# Nanobody mutants against archaeal ribosomal protein uL29

The target is the archaeal large ribosomal subunit protein uL29: MAILRNKEIRSMNKDQLITKMADLNRELIKYRSQIAMGTLPENPGRIKLIKKTIAKIKTSMNNQQEEVKKSNA

The starting nanobody, numbered sequentially along its chain, is: QVQLQESGGGLVQPGGSLRLSCAASGDVSSILVMGWYRQSPGKQRELVATIINDGFRYHVYSVKGRFTISRENAKNAWYLQMNSLKPEDTGVYYCHAILLDGGRSWGQGTQVTVSS

A model of the two together, with the target as the first chain:
């Protein structure tokens, strides 16, 4: 059910993570447009999963900053 | 389609400040992600900072606390405020957009030179 697993997120560089967040935000924009037009989403559980995945990516980007600190010698 | 144009680069002493601007035209509402990248001679372009349409901002470690990415919605403009500049910040700075359709657009670049 997970869109991305933590292992996959940890193996991605910053540009890949940014690209993935753009893709997920694009999907959210589609769902929000459907809801604004009065249409029920086909898969409401996916909206929650997308939001969770975006949060995981943001957390991972912050953690990678800490790793860069340690390697900055 | 989106067109991007950077401005605000120049020659500055170490410790100085510059504010780069990225003006967008065309289908500006299609921009999901804006980023600033820089390229020093002989090196690949590297990410400096990014801002996503949901308000999330990210700055790479080497510039965190010194540089700030921001957006001015009313002007369709994005900025990079650069404080406490160092010689290693020298390079050509580019803005880069990721669009709703997955398309990408680069600006032409603006030169930043930090030298005594």
């Amino acid at each position: 059910m997970a869109i991305l697993r933590n292992k996959e997120i940890r193996s991605m560089n910053k540009d890949q993570l940014i690209t993935k967040m753009a893709d997920l935000n694009r999907e959210l924009i589609k769902y929000r447009s459907q809801i604004a037009m009065g249409t029920l989403p086909e898969n409401p559980g996916r909206i929650k999963l997308i939001k969770k995945t975006i949060a995981k990516i943001k957390t991972s980007m912050n953690n990678q900053q800490e790793e860069v600190k340690k390697s900055n010698a | 389609q989106v067109q991007l144009q950077e401005s605000g680069g120049g020659l500055v002493q170490p410790g100085g400040s510059l504010r780069l601007s990225c003006a967008a035209s065309g289908d500006v509402s299609s921009i999901l992600v804006m980023g600033w990248y820089r390229q020093s001679p002989g090196k690949q372009r590297e990410l400096v900072a990014t801002i996503i349409n949901d308000g999330f901002r990210y700055h790479v470690y080497s510039v965190k606390g010194r540089f700030t990415i921001s957006r001015e919605n009313a002007k369709n403009a994005w900025y990079l405020q650069m404080n406490s500049l160092k010689p290693e910040d020298t390079g050509v700075y580019y803005c880069h957009a990721i669009l709703l359709d997955g398309g990408r657009s680069w600006g032409q670049g603006t030169q930043v030179t930090v030298s005594s």

However plausible they look, all structures and binding effects here are computed, not measured.

(1) Mutant D54K/F56H is predicted to bind much more weakly than the starting design, which is the first baseline. In the baseline's CDR2, D54 forms a salt bridge with target K58, and F56 rests against target M21, K58 and M61. The mutant yields no reliable pose, so its contacts are unknown. A lysine facing a lysine and a smaller, more polar ring beside the methionines are both plausible causes. Neither mutation is kept.

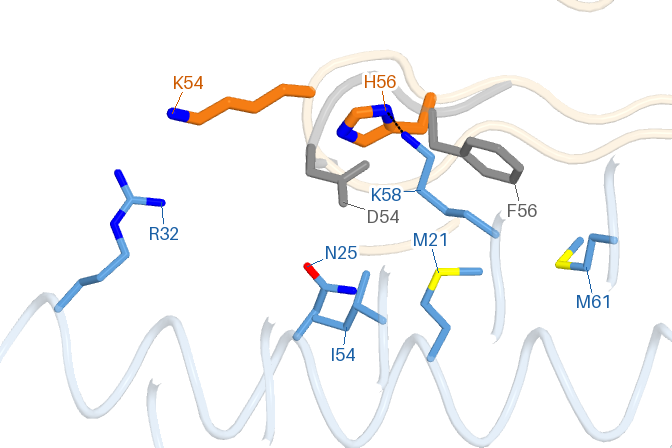
Binder mutations F56H and D54K near target M21, K58 and M61, with old side chains in gray, new ones in orange and target residues in blue. These views use one predicted model apiece and draw its polar contacts as dashes; a bond that most other predictions lack is treated as absent in the text.

(2) Provided D54K, F56Y, Y58F and R104G are present, the binder's predicted hold on the target loosens sharply. Binder K54 has no stable partner in place of the salt bridge, and Y56 keeps target M21 and K58 but not M61. Without its hydroxyl, binder F58 still meets target K14 and M61 but misses Q65. In CDR3, glycine cannot make the hydrogen bond from R104 to target T19. Every changed position gives something up, and the baseline stands.

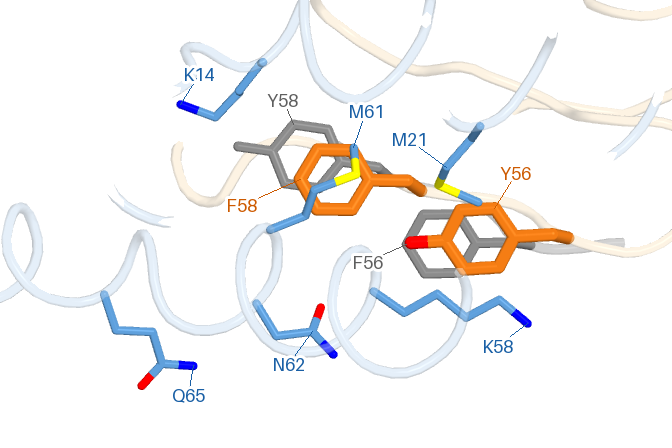
Binder mutations F56Y and Y58F with target K14, M21, K58, M61 and Q65.

(3) Should F56W and D101Q be adopted, the target is predicted to be held more tightly. W56 lies against the same target residues as phenylalanine did, M21, K58 and M61, and its larger ring may cover their flexible, largely nonpolar side chains better. CDR3 residue 101 only grazes target R26 before and after. Binder V60 gains contact with target K14, while I52 leaves target M21. Tryptophan is the likelier contributor, though it is not tested alone. This mutant becomes the baseline.

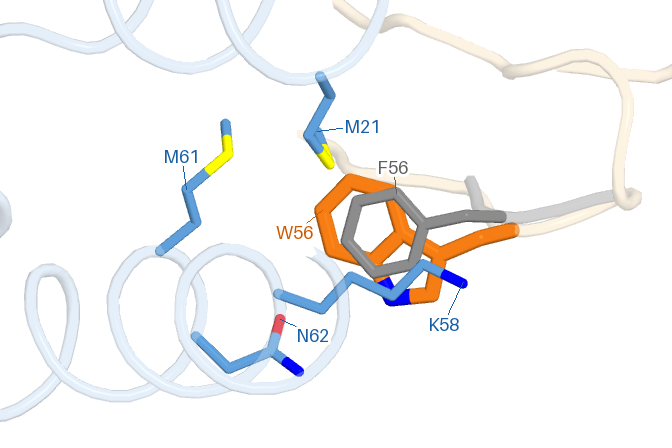
Binder mutation F56W with target M21, K58, M61 and N62.

(4) For the N53D/G55D/W56F/L100Y variant, the predicted strength of binding shrinks greatly. Binder D55 forms a salt bridge with target K58, but D54 loses its own, so the bridge merely moves. D53, like the asparagine before it, only brushes the target, and F56 and Y100 keep their predecessors' partners. Binder L32 shifts from target R26 to N25, and L47 loses target K14. Crowding acidic residues into one turn may be costly, as may the smaller ring at 56. The baseline is unchanged.

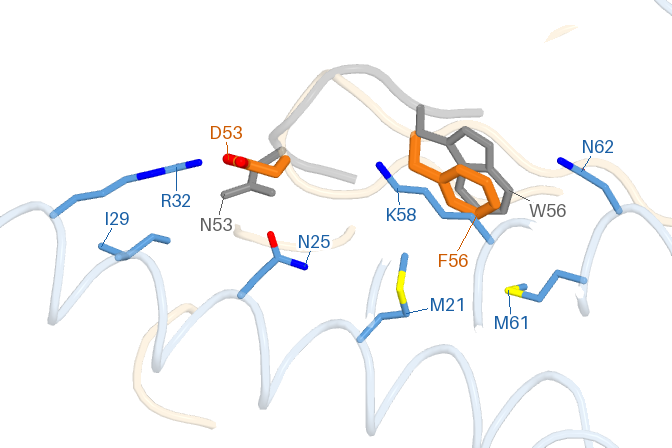
Binder mutations W56F and N53D with target M21, N25, R32, K58 and M61.

(5) Mutant V33N/T50V/L99F/G102Q shows enhanced predicted binding. In CDR1, N33 trades valine's contact with target A22 for a hydrogen bond to the backbone of target I18. V50 meets I18 as threonine did, with a methyl replacing the hydroxyl, which should suit an aliphatic partner. F99 keeps the backbone hydrogen bond to target R26, and Q102 has no lasting contact. Binder Y37 now also packs against target D15, I52 returns to target M21, and N53 hydrogen-bonds to target N25. The gain cannot be assigned to one mutation, and all four enter the new baseline.

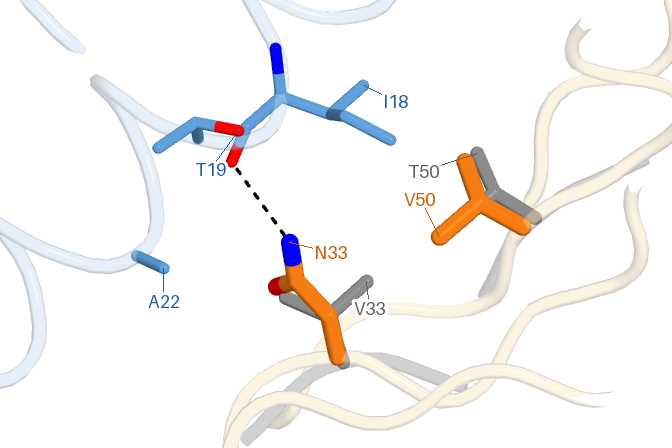
Binder mutations V33N and T50V with target I18, T19 and A22.

(6) With L32T and G103D present, the predicted hold on the target loosens considerably. Binder L32 lies across target A22 and R26, whereas the shorter, more polar threonine only skims target I29. D103 remains as marginal to target R26 as glycine was and forms no salt bridge. The contacts that binder Y37, I52 and N53 gained in the previous mutant also disappear. Loss of leucine's nonpolar reach is a reasonable explanation, and the baseline is retained.

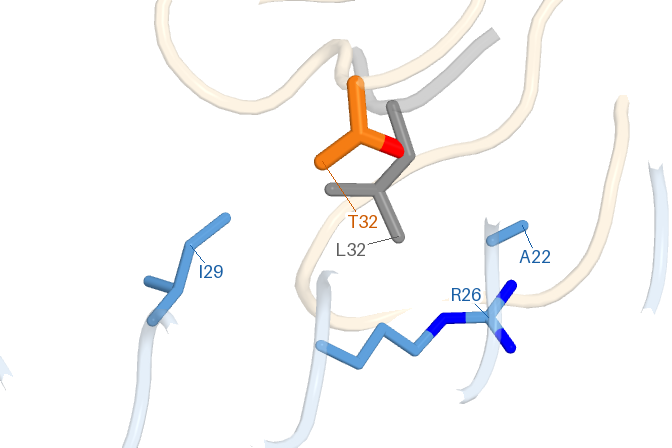
Binder mutation L32T with target A22, R26 and I29.

(7) Should L32D and H59Q be adopted, the target is expected to be held far more weakly. Binder D32 keeps target A22 and hydrogen-bonds to N25, but leaves R26 despite their opposite charges. In CDR2, Q59 preserves the backbone hydrogen bond to target Q65. Binder N33 loses its bond to target I18, and W56 loses target M21. The new polar contact may not repay the cost of partly burying a carboxylate where leucine sat. Both mutations are dropped.

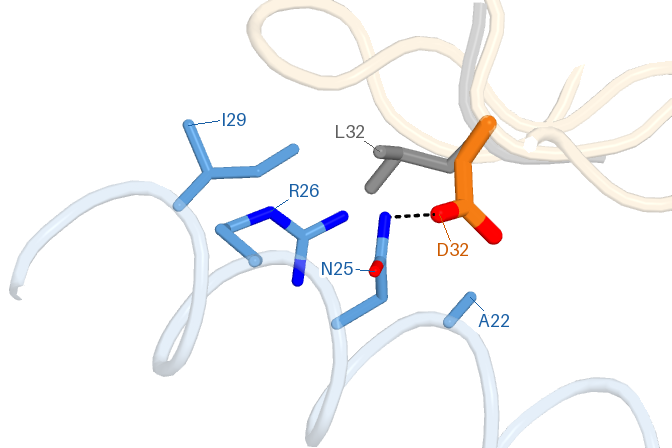
Binder mutation L32D with target A22, N25, R26 and I29.

(8) For the W56F/R104H variant, the computed strength of binding shrinks. In the baseline, binder R104 both forms a salt bridge with target D15 and hydrogen-bonds to T19. The shorter, mostly neutral histidine does neither. F56 keeps target M21 and K58 but exchanges M61 for N62, and binder V60 loses target K14. Either mutation could account for the decline, and the baseline stays.

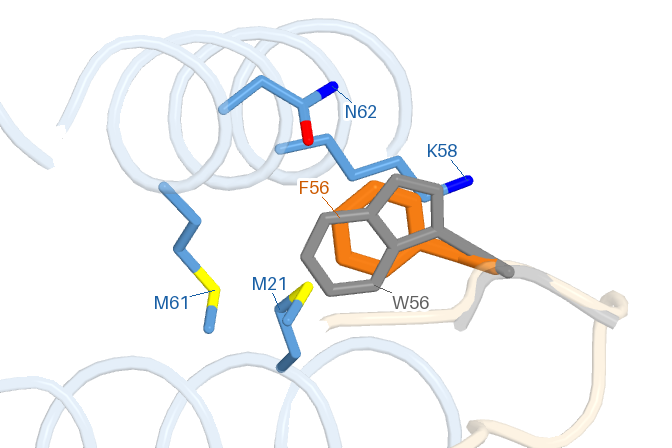
Binder mutation W56F with target M21, K58, M61 and N62.

(9) Mutant D54K/R104K shows diminished predicted binding. Binder K54 again has no stable partner in place of target K58. K104 retains a positive charge yet holds neither target D15 nor T19, which suggests that arginine's reach and branched hydrogen-bonding group matter as well as its charge. Binder I52 picks up target I18, but N33 loses its bond there and W56 slips off target M21. The baseline is unchanged.

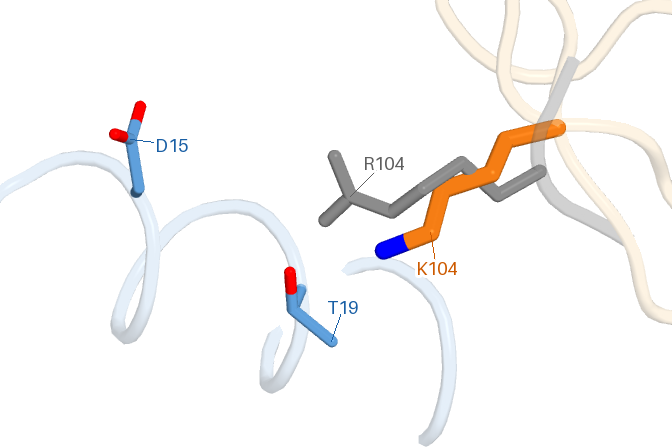
Binder mutation R104K with target D15 and T19.

(10) Provided L32I, N53W, F99K and L100I are present, the predicted hold on the target loosens. Binder W53 keeps a hydrogen bond to target N25 and extends to target M21 and I54, while I52 loses M21. K99 and I100 preserve their backbone bonds to target R26. However, I32 and I100 both stop packing against R26, and I100 also leaves target I29. Isoleucine branches closer to the backbone than leucine and may fit this stretch of helix less well. None of these mutations is carried forward.

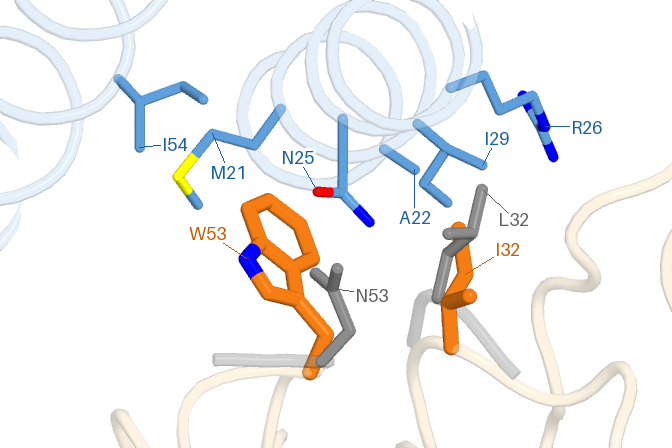
Binder mutations N53W and L32I with target M21, A22, N25, R26 and I54.

(11) Should V50R, W56E, Y58M and L100E be adopted, the target is predicted to be held much more weakly. No dependable pose emerges. In the baseline, V50 meets target I18, W56 and Y58 share target M61, and L100 lies along target R26 and I29. The mutant puts charges at three of these packing positions and removes the ring from the fourth, which probably leaves the nonpolar surface poorly matched. The baseline stands.

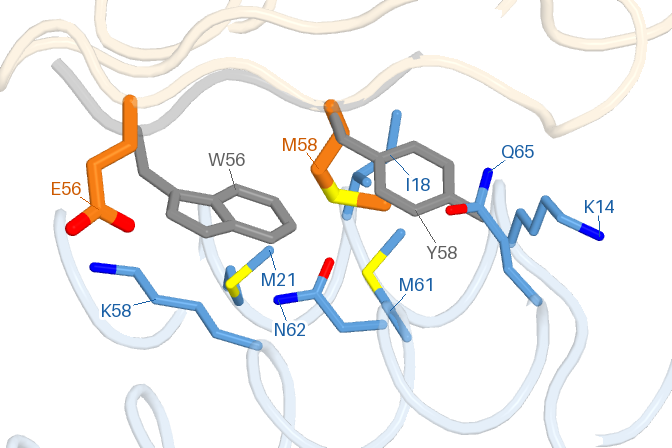
Binder mutations Y58M and W56E, laid onto the baseline pose, with target K14, M21, K58 and M61.

(12) For the I52F/L100Y/G103S/R104H variant, the predicted strength of binding falls. Binder F52 adds target I18 to its contact with M21, and Y100 keeps leucine's contacts with target R26 and I29. S103 makes no lasting contact, though binder Q102 now meets R26. H104 again gives up target D15 and T19, and the hydrogen bonds from binder N33 to target I18 and from N53 to target N25 are lost. The extra packing apparently does not offset these polar losses, and the baseline remains.

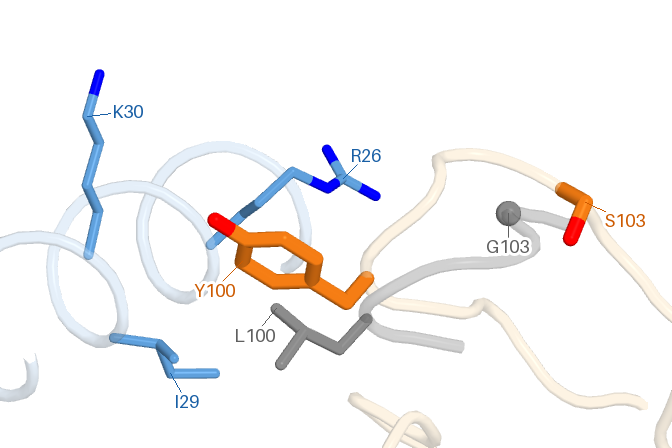
Binder mutations L100Y and G103S with target R26, I29 and K30.

(13) Mutant D54N/W56K/Y58R/R104I shows greatly diminished predicted binding. Its pose is too uncertain to assign contacts. The mutations remove the binder charges that pair with target K58 and D15, and replace the CDR2 rings with positive side chains close to target K14 and K58. Repulsion and lost methionine packing are both likely, but cannot be separated. The baseline is kept.

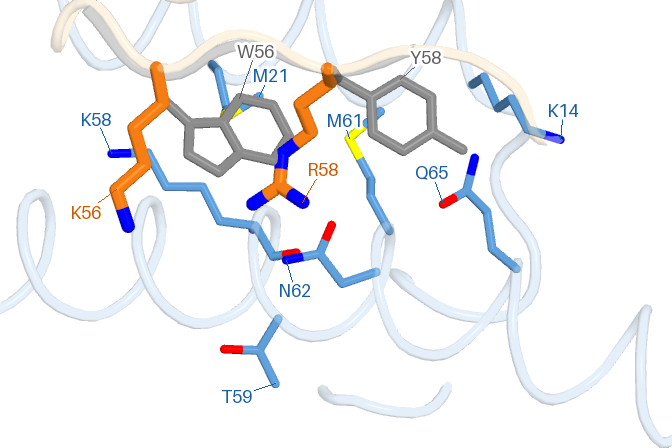
Binder mutations Y58R and W56K, laid onto the baseline pose, with target K14, M21, K58 and M61.

(14) With N33V, D54A, W56F and R104H present, the modelled hold on the target loosens. Binder V33 touches target I18 but cannot hydrogen-bond to its backbone, and F56 keeps target K58 and M61 without M21. A54 and H104 have no stable partners, so the salt bridges to target K58 and D15 are gone. Alanine introduces no repulsion, which suggests that losing the acid at 54 may itself be costly, although the other mutations cloud this reading. The baseline stays.

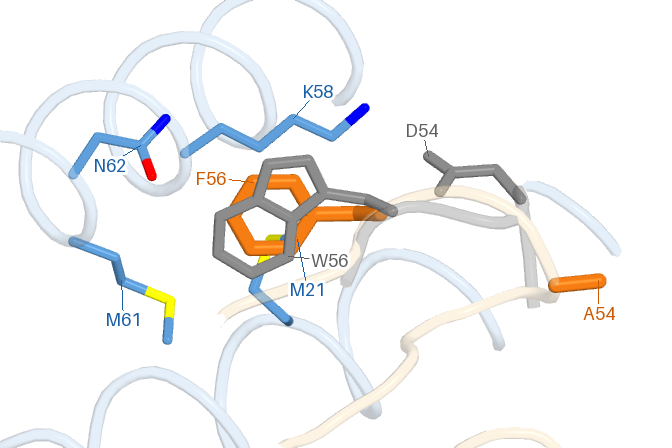
Binder mutations W56F and D54A with target M21, K58, M61 and N62.

(15) Should W56Q and F99E be adopted, the target is expected to be held far less tightly. Binder Q56 leaves target M21 and M61 and only grazes K58. E99 keeps the backbone bond to target R26 but gains no salt bridge. Binder L32 loses target A22, and the hydrogen bonds of N33 and N53 to the target also go. The contacts point mainly to the missing ring at 56, since a slim polar amide is a poor cover for methionines. Neither mutation is kept.

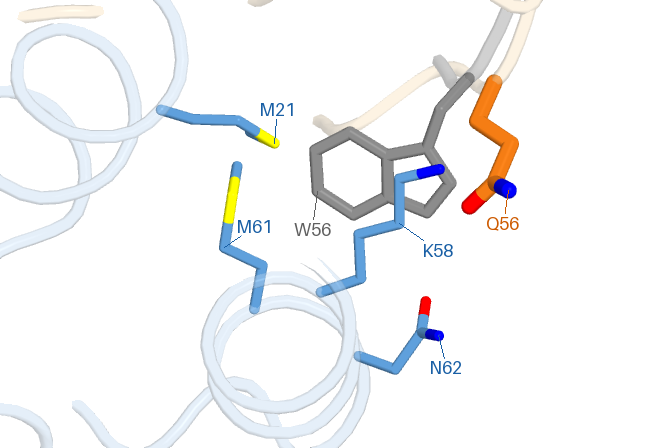
Binder mutation W56Q with target M21, K58, M61 and N62.

(16) For the L32Y/N33Y/I52M/H59F variant, the predicted strength of binding shrinks sharply. Binder Y32 leaves target A22 and R26 to hydrogen-bond with N25, while binder N53 loses its hold on N25. Y33 keeps a bond to the backbone of target I18 and packs against I18 and A22, and M52 adds target K58 to M21. F59 loses the backbone bond to target Q65, and binder V60 leaves target K14. The adjacent bulky rings may displace neighbouring contacts. The baseline is unchanged.

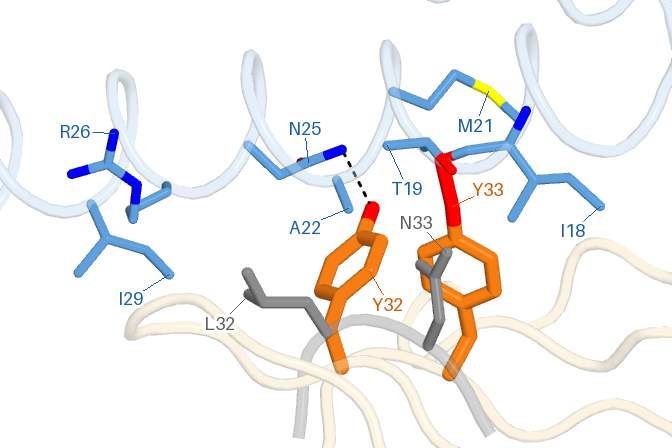
Binder mutations N33Y and L32Y with target I18, A22, N25 and R26.

(17) Mutant W56F/R57I/F99L/Q101D shows diminished computed binding. Binder F56 keeps target M21, K58 and M61, and CDR2 residue 57 has no lasting contact in either form. L99 preserves the backbone bond to target R26, which D101 only brushes and Q102 now meets. Elsewhere, binder N33 and N53 lose their hydrogen bonds and Y37 packs less against target D15. Contacts at the mutated sites do not explain the result, although three of the mutations undo changes carried forward earlier. The baseline stands.

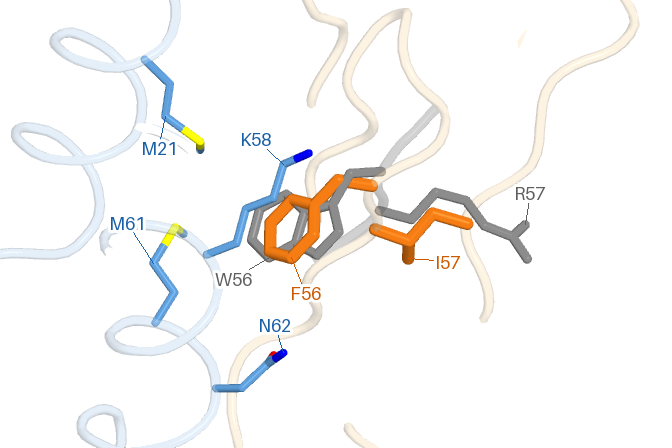
Binder mutations W56F and R57I with target M21, K58, M61 and N62.

(18) Provided D54F, Y58K, F99H and L100V are present, the predicted hold on the target loosens greatly. No trustworthy pose is obtained. D54F removes the charge partner of target K58, and Y58K puts a positive charge where a ring lay against target K14 and M61. Valine at 100 may be too short to span target R26 and I29. The baseline contact at 99 runs through the backbone, so the effect of histidine is harder to judge. All four mutations are dropped.

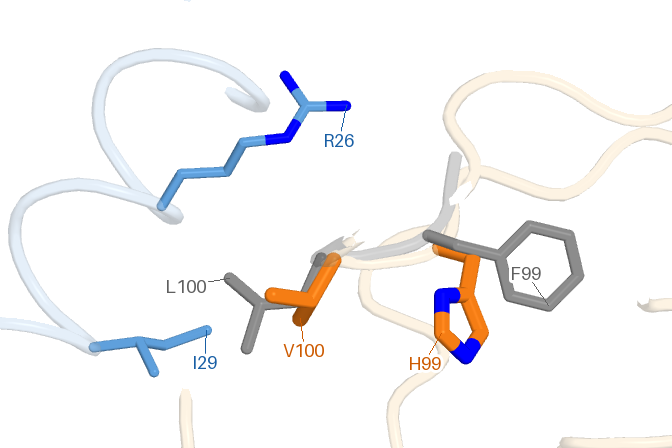
Binder mutations L100V and F99H with target R26 and I29.

(19) Should L32Y, N33I, I98W and G103W be adopted, the target is predicted to be held much more weakly. Binder Y32 spreads over target A22, N25, R26 and I29 and hydrogen-bonds to the A22 backbone, while I33 trades the bond to target I18 for packing against A22. In CDR3, W98 shifts from target T19 to I18 while keeping A22, and W103 finds no stable partner. Binder Y37, in the framework, loses both its hydrogen bond and its packing with target D15. Extra bulk around the small A22 may push the neighbouring contacts apart. The baseline is retained.

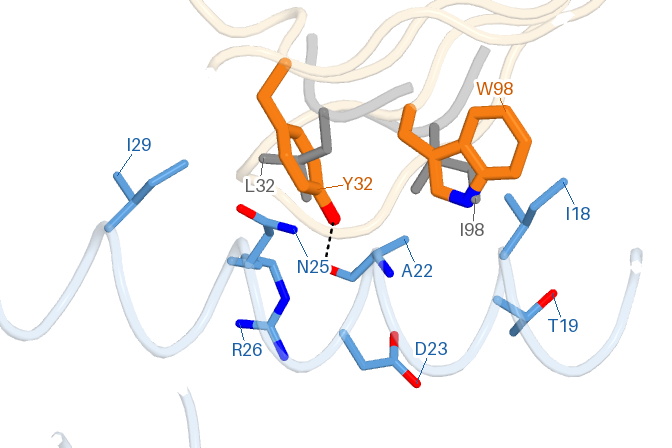
Binder mutations L32Y and I98W with target I18, T19, A22, N25, R26 and I29.

The best design overall is mutant 5, which carries V33N, T50V, F56W, L99F, D101Q and G102Q. It is predicted to bind better than the starting nanobody, with a confidently modelled interface.

Its sequence is: QVQLQESGGGLVQPGGSLRLSCAASGDVSSILNMGWYRQSPGKQRELVAVIINDGWRYHVYSVKGRFTISRENAKNAWYLQMNSLKPEDTGVYYCHAIFLQQGRSWGQGTQVTVSS

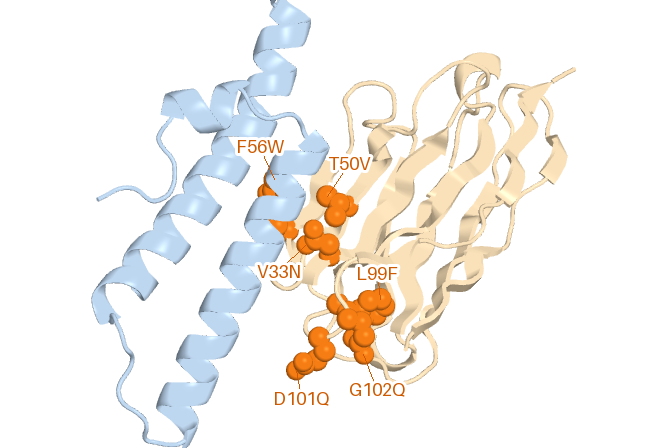
The whole final complex, with the target in pale blue, the binder in pale orange and the side chains that differ from the start as orange spheres.

Because every mutant combines several mutations, the preferences of this helical target surface are inferred from recurring patterns. The predictions favor a large aromatic residue at binder position 56, preferably tryptophan, against target M21, K58 and M61, with Y58 beside it against target K14 and M61. They favor moderately sized aliphatic side chains along the rest of the nonpolar surface: L47 and V50 at target I18, I52 at M21, I98 at T19 and A22, L32 at A22 and R26, and L100 at R26 and I29.

Around this packing, the predictions favor an acid at binder position 54 for target K58 and an arginine at 104 for target D15 and T19. Supporting hydrogen bonds run from binder N33 to the backbone of target I18, from Y37 to target D15, and from N53 to target N25. Binder positions 59, 99 and 100 bond through the backbone to target Q65 or R26, and these bonds survive several side-chain changes.

The predictions disfavor charged or small polar replacements for the CDR2 rings, a cluster of acids around binder position 54, and extra bulk near target A22. Every mutant that replaces binder L32, D54 or R104 fares worse, even with isoleucine at 32 or lysine at 104, and in these models added contacts rarely make up for disturbing the established ones.